The target is an addiction module antidote protein of the HigA family.

Target sequence: MTDFTTFETPAPHPGEHLREDYLPDYGLTAGALARAMGLKDRTRIERLIREKQPVTADTALRLARVFGTSADFWINLQTTHDLSKAAIAARDDLAKIQPLAPR

Starting binder sequence: MATVAELFEEIRELWEKAKSDKKKRYAARKRIKRILRQAVTREQKLELVERLVESEDLLLKIFVGVIMGAVFGAQEFSELVQEALARQ

Folding the sequences together gives this model.
Amino acid sequence: MTDFTTFETPAPHPGEHLREDYLPDYGLTAGALARAMGLKDRTRIERLIREKQPVTADTALRLARVFGTSADFWINLQTTHDLSKAAIAARDDLAKIQPLAPR
Amino acid sequence: MATVAELFEEIRELWEKAKSDKKKRYAARKRIKRILRQAVTREQKLELVERLVESEDLLLKIFVGVIMGAVFGAQEFSELVQEALARQ
């Protein structure tokens, strides 16, 4: 079980990995990736690699087909980023919350 | 020539110094990829993946694991992870 309250820094946004790891090692531009994913234009990928939008379910499914990963791989990167970031930002407030017991 | 253990320790040190700073991660990523590309045989790659899955540092596992997937290829990396877990 991952305890996101122990994170000292957010896990990277999946756009960082796409921009820095996958595009370069596959020799792809954002436009080429968008075409391989069956997208109308490169805007979605450009916003993703600038970390201006999240990986959605549709995007995860398309990335999975292109790169041969599971869709969950991309969704989990996004979820881990969101949770680690939120946990760091709210650490003191979260520490004050006590669990409730069922009756 | 460095051993797999020495290569993995260098990767861990690069991550530790860079993990909180996106600009430092950019430079560390390039060096980590250069190290990973020294693993030319499947057995060398498997030994690196074994050390990755044994690590207790979750952020290291995520960051380096994603990079391994890009460098080795997602299918080969997945197969190596399955084999490494089976050996535990």
């Amino acid at each position: 079980m991952t305890d996101f309250t122990t994170f000292e820094t957010p896990a990277p946004h999946p756009g960082e990995h796409l921009r820095e790891d996958y595009l370069p090692d596959y020799g792809l531009t954002a436009g080429a990736l968008a075409r391989a994913m069956g997208l109308k234009d490169r805007t979605r990928i450009e916003r993703l690699i600038r970390e201006k939008q999240p990986v959605t379910a549709d995007t995860a499914l398309r990335l999975a087909r292109v790169f041969g990963t599971s869709a969950d791989f991309w969704i989990n990167l996004q979820t881990t980023h969101d949770l680690s970031k939120a946990a760091i930002a709210a650490r003191d407030d979260l520490a004050k919350i006590q669990p409730l017991a069922p009756r | 020539m460095a051993t797999v253990a020495e290569l993995f320790e260098e990767i861990r040190e690069l991550w530790e110094k860079a993990k909180s700073d996106k600009k430092k991660r950019y430079a560390a990523r390039k060096r980590i990829k250069r190290i990973l590309r020294q693993a030319v045989t499947r057995e060398q790659k498997l030994e690196l993946v074994e050390r990755l899955v044994e690590s207790e540092d979750l952020l290291l596992k995520i960051f380096v694991g994603v990079i391994m997937g890009a460098v080795f290829g997602a299918q080969e990396f997945s197969e190596l992870v399955q084999e490494a877990l089976a050996r535990q």

All structures and binding effects here are computed rather than measured, so they may be mistaken.

The first variant is L59Q, in binder helix 4, where the leucine lies against target F7 and A11. L59Q is expected to improve binding. The glutamine keeps F7 and gives up A11. Elsewhere, the backbone of binder K19 hydrogen bonds to target T9, binder S20 meets target E8, and binder Y26 hydrogen bonds to target R19. The gain may come from these small adjustments more than from the glutamine's own contact. This variant becomes the parent sequence, the one that new mutations are made on and compared with.

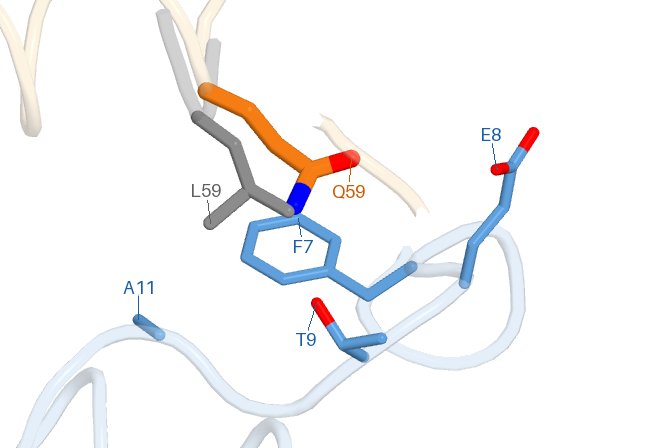
L59Q beside target F7, E8, T9 and A11, with the old side chain in gray, the new one in orange and target residues in blue. Only one of the repeated predictions is pictured each time, with dashes for its possible hydrogen bonds; some don't hold up in repeat predictions, and the text doesn't count them.

Next is L58P+Q59M, where L58 rests on target T2 and Q59 on target F7. Given this pair, the binder is predicted to bind worse. Methionine reaches F7 and A11, but proline only grazes T2, and the backbone hydrogen bond between binder V66 and target Y22 disappears. Proline lacks a backbone NH and can distort a helix, which makes it the natural suspect, though the two mutations aren't separated. Neither is kept.

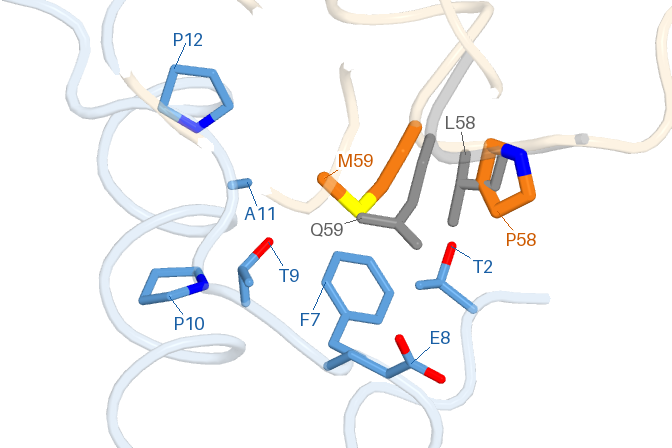
L58P+Q59M with target T2 and the stretch from F7 to P12.

R37Q replaces a helix 2 arginine that forms a salt bridge with target D25. Predicted binding deteriorates sharply versus the parent sequence. Glutamine finds no lasting partner, and the contacts that binder K19, S20 and Y26 gained with L59Q go too. A shorter, neutral side chain can't form the ion pair, which suggests that D25 needs a positive partner here. R37 stays.

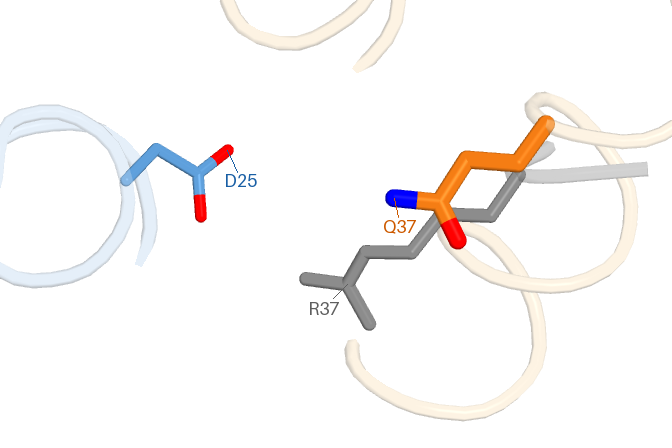
R37Q and target D25.

A74Y sits in helix 5, where the alanine's backbone hydrogen bonds to target Y26. The mutation is expected to leave binding about as is. The new ring lies against target T69 and F73, but the backbone bond is gone, as is the bond from the binder's own Y26 to target R19. The added packing may just offset those losses, and the parent sequence keeps its alanine.

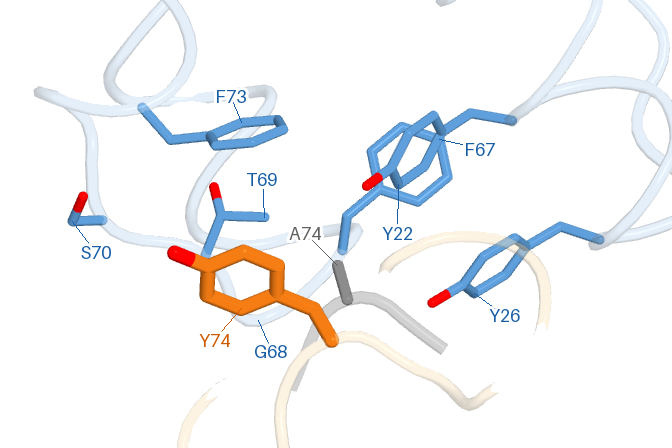
A74Y among target Y22, Y26, F67, G68, T69, S70 and F73.

Q59E+I62M changes two helix 4 residues: Q59, which contacts target F7, and I62, which only brushes target L77 and T80. With both mutations, the binder is predicted to bind much as before. Glutamate still meets F7, and methionine settles against T80. Glutamate has nearly the shape of glutamine, which may be all that matters for that contact, and the closer fit at T80 brings no evident gain in this pairing. The pair isn't carried forward.

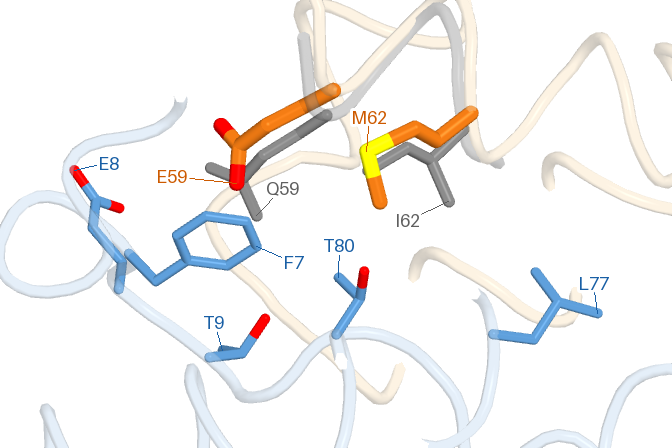
Q59E+I62M near target F7, E8, T9, L77 and T80.

S20A trims a binder loop serine that touches target E8. Computed binding holds steady versus the parent sequence. Alanine makes only glancing contact with target E8 and T9, so the serine's hydroxyl probably contributes little. The parent sequence is unchanged.

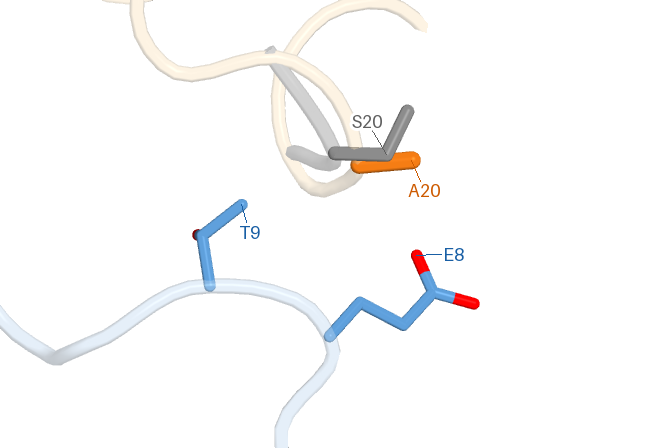
S20A next to target E8 and T9.

R29S alters a helix 2 arginine that lies against target E16, E20 and D21 and forms salt bridges with E16 and D21. It is expected to weaken binding greatly. Serine manages a hydrogen bond to D21, but the salt bridges and packing vanish, and binder S20, Y26 and A74 lose interactions as well. Arginine's reach and broad, positively charged tip seem well suited to this cluster of carboxylates, and a small hydroxyl is a poor substitute. R29 is retained.

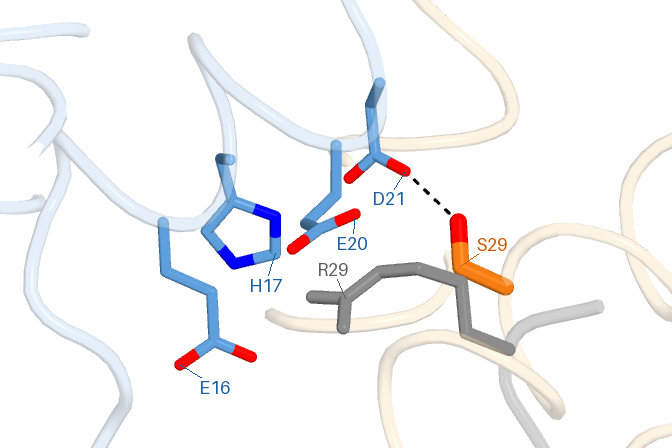
R29S facing target E16, H17, E20 and D21.

Y26R is on the same helix, where the binder's tyrosine leans on target E16 and E20 and hydrogen bonds to target R19. With arginine there, the binder is predicted to bind no differently. It gains a salt bridge to E20, but its positive charge sits near target R19, as that of binder K22 now does too. Attraction and repulsion plausibly cancel on this mixed patch. The tyrosine stays.

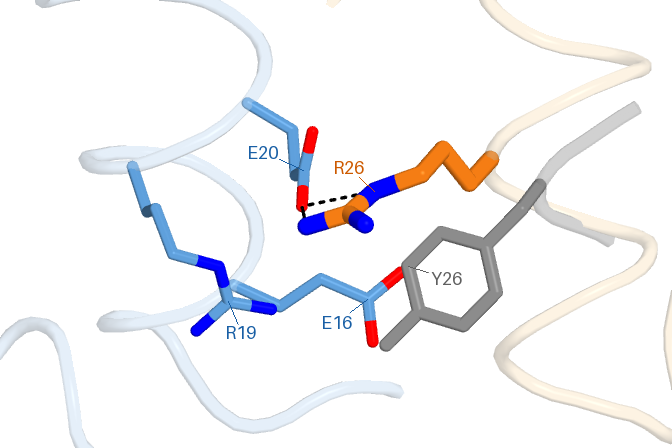
Y26R with target E16, R19 and E20.

L7M changes a helix 1 leucine that has no regular contact with the target. Predicted binding stays level with the parent sequence. Methionine doesn't reach the target either, and a conservative hydrophobic swap away from the interface probably has little to act on. It isn't adopted.

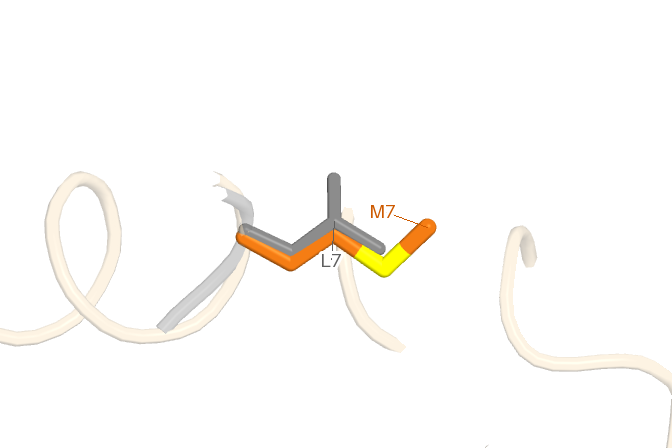
L7M, with no target residue near enough to be drawn.

Y26N+A70L combines mutations on helices 2 and 4. Binder Y26 contacts target E16, R19 and E20, while A70 sits against target D21 and Y22. The pair is expected to weaken binding. Asparagine hydrogen bonds to E20 but loses E16 and R19. Leucine extends to target D25, and binder K33 loses its hydrogen bond to the backbone of target E20. The larger leucine may crowd the acidic residues that K33 uses, or asparagine may cover too little surface; this variant can't tell us which. Both mutations are dropped.

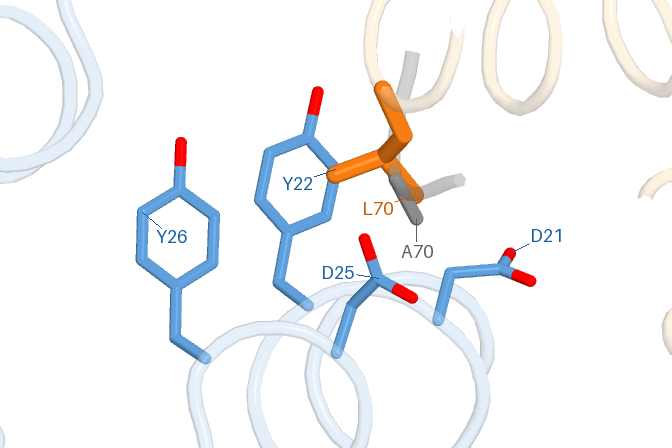
The A70L half of the variant, with target D21, Y22, D25 and Y26.

D21P replaces the binder's own D21, a loop residue that just skims target T9. Given this mutation, the binder is expected to bind about equally well. Proline has no persistent contact with the target, and neighboring binder S20 lets go of target E8. As with S20A, that loop contact looks dispensable. The parent sequence stands.

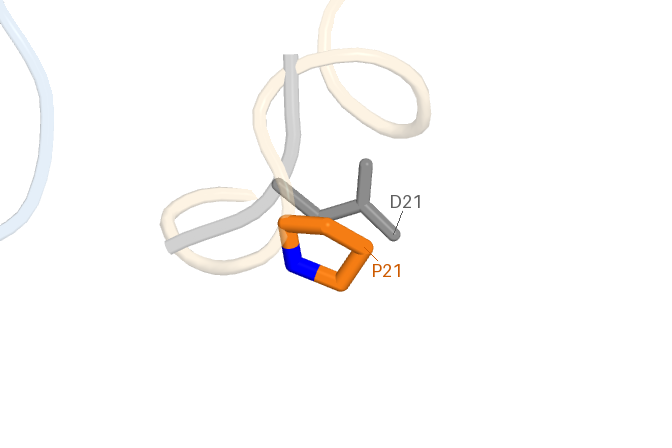
Binder mutation D21P, with no target residue within drawing range.

L58F+F63A enlarges one helix 4 side chain and shrinks another. L58 touches target T2, and F63 lies against target P12 and H17. Modelled binding improves over the parent sequence. F58 spreads across target T2, F4, F7 and T80, while A63 has only slight contact with H17. Binder R29 adds a hydrogen bond to H17 and a salt bridge to target E20, although the contacts that came with L59Q at binder K19, S20 and Y26 are lost.

A reasonable reading is that the aromatic ring at 58 suits the target's N-terminal phenylalanines, while removing the ring at 63 gives R29 room. Neither mutation is tried alone, so the credit belongs to the pair, and both enter the parent sequence.

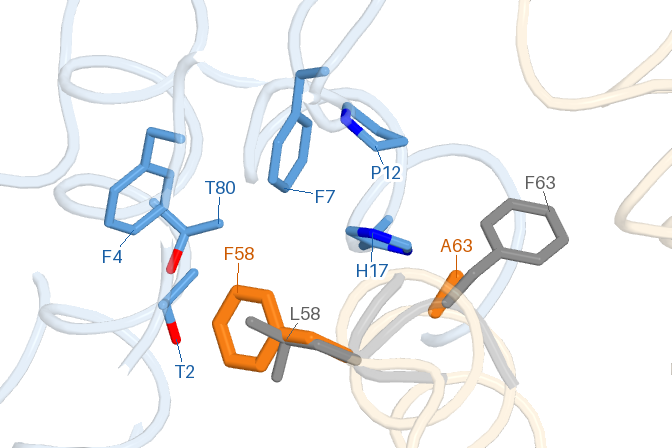
L58F+F63A with target T2, F4, F7, P12, H17 and T80.

R29F swaps out the arginine that now forms salt bridges with target E16, E20 and D21 and hydrogen bonds to target H17. It is expected to weaken binding by a wide margin. Phenylalanine rests against H17 and engages none of the acids. Since a small polar residue and a large aromatic one both fare badly here, the missing positive charge is a likelier explanation than size alone. The arginine remains.

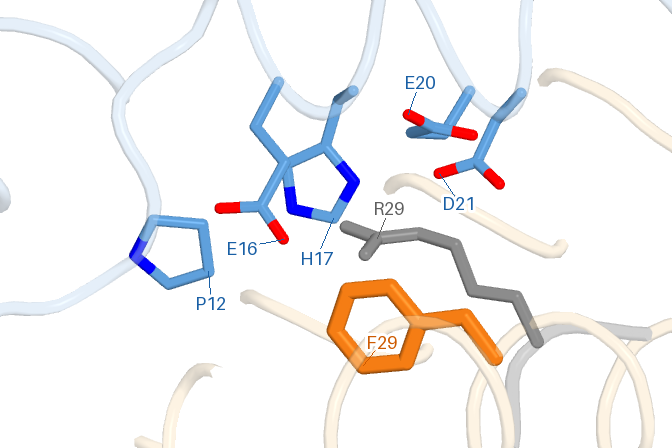
R29F among target P12, E16, H17, E20 and D21.

V66T changes a helix 4 valine nestled among target H17, Y22, F73 and L77. With threonine there, the binder is predicted to bind better. The new residue keeps H17, F73 and L77, loses Y22 and shows no new hydrogen bond, so the contacts don't account for the gain. Threonine has valine's branched shape with a hydroxyl in place of one methyl, which might suit a partly polar spot beside a histidine. V66T joins the parent sequence.

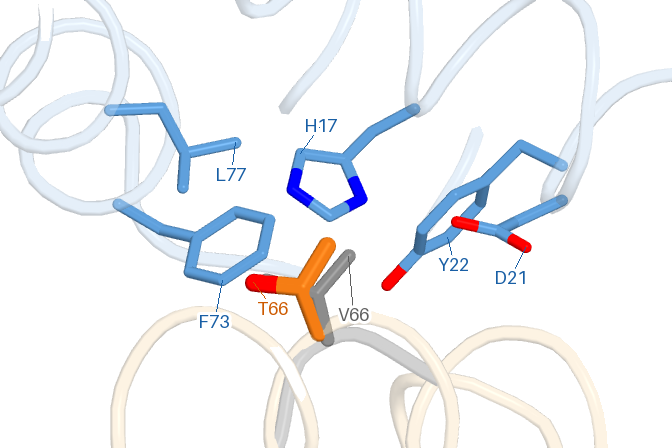
V66T with target H17, D21, Y22, F73 and L77.

In K33E+Q75F, the helix 2 lysine being replaced forms salt bridges with target D21 and D25 and hydrogen bonds to the backbone of target E20. Q75, in helix 5, touches target G68. Predicted binding falls far below that of the parent sequence. The binder can't be placed reliably on the target, so there are no new contacts to read. Putting a negative charge between two aspartates is the most plausible cause, although Q75F may contribute. Neither is carried forward.

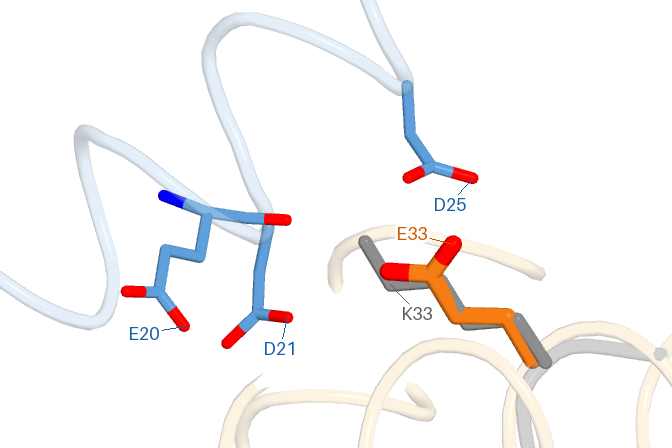
K33E near target E20, D21 and D25, with the variant overlaid on the parent sequence's pose.

I67K replaces a helix 4 isoleucine that has only marginal contact with target D21. It is expected to weaken binding severely. The lysine does form a salt bridge with D21, but binder R29 loses its packing against target E16 and its hydrogen bond to target H17, and binder K22 loses its salt bridge to E16. D21 already pairs with R29 and K33, so another positive charge may disturb that arrangement. The isoleucine may also help hold the binder's helices together, and it stays.

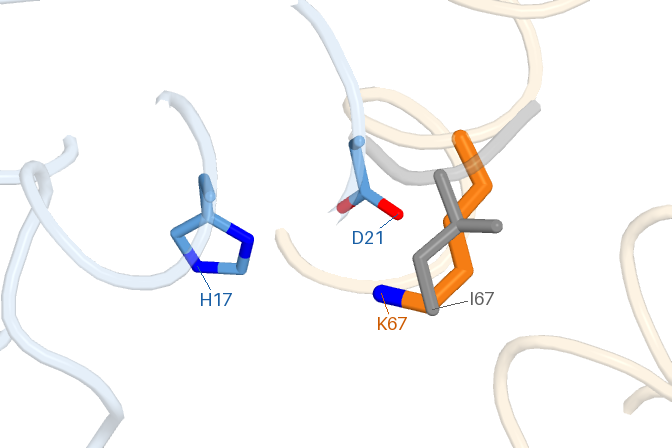
I67K beside target H17 and D21.

R25K changes a helix 2 arginine that lies against target P12 and forms a salt bridge with target E16. With lysine instead, the binder is expected to bind worse. The E16 salt bridge survives, but the P12 contact goes, and nearby binder K22 loses its salt bridges to target E16 and E51. Arginine's flat guanidinium group seems to supply packing and positioning that charge alone doesn't. R25 is kept.

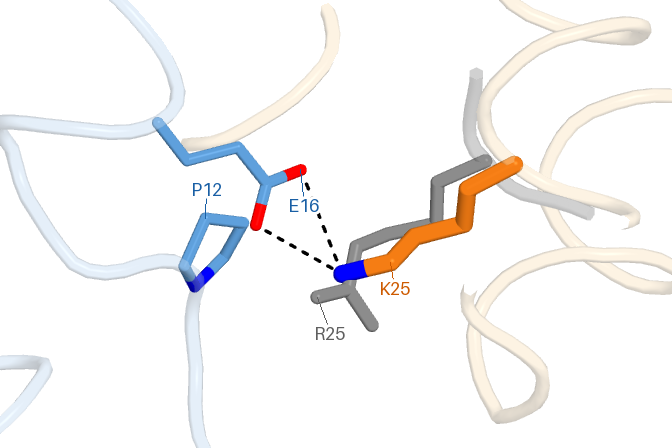
R25K with target P12 and E16.

K33R makes the opposite swap, at the lysine that lies against target D21 and D25, pairs with both, and bonds to the backbone of target E20. Computed binding deteriorates sharply versus the parent sequence. Arginine retains the backbone bond and the D25 salt bridge but loses D21 and the close packing, and binder Q75 comes away from target G68. The site seems to need lysine's compact tip as well as its charge, so K33 stays.

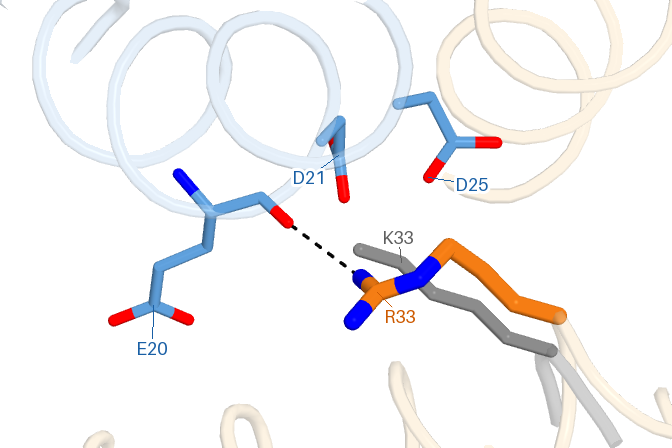
K33R with target E20, D21 and D25.

The best design overall carries L58F+L59Q+F63A+V66T. It is predicted to bind far better than the starting binder, and its modelled interface is a confident one.

Final binder sequence: MATVAELFEEIRELWEKAKSDKKKRYAARKRIKRILRQAVTREQKLELVERLVESEDFQLKIAVGTIMGAVFGAQEFSELVQEALARQ

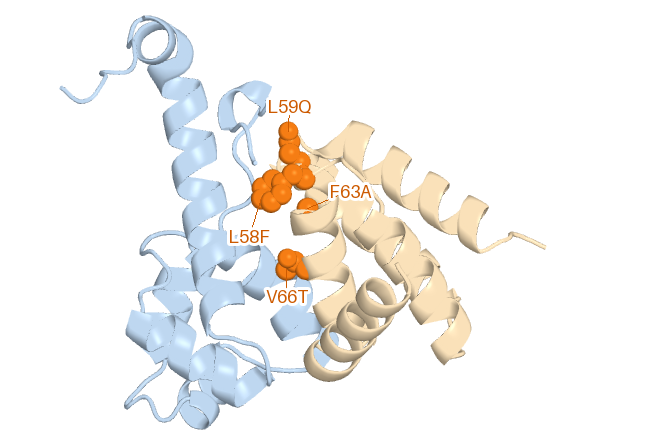
The whole final complex, with the target in pale blue, the binder in pale orange and side chains that differ from the start as orange spheres.

Above all, the predictions favor a precisely placed row of positive side chains on binder helix 2, facing the target's acidic helix. That means arginine at 25 for target P12 and E16, arginine at 29 for E16, H17, E20 and D21, lysine at 33 for D21 and D25, and arginine at 37 for D25. Binder K22 extends the row to target E16 and E51.

On helix 4, they favor uncharged side chains of the appropriate size: phenylalanine at 58 against target T2, F4, F7 and T80, together with alanine at 63, and threonine at 66 against target H17, F73 and L77. Glutamine is predicted to do better than leucine at 59, beside target F7. Binder positions 7, 20, 21, 26 and 74 each accept a substitution with little predicted effect.

The changes to avoid are removing the positive charge at 29 or 37, exchanging lysine and arginine at 25 or 33, and adding a lysine at 67, even though it makes a salt bridge. Proline at 58, glutamate at 33, and asparagine at 26 with leucine at 70 also look unfavorable, though the evidence for these comes only from double mutants.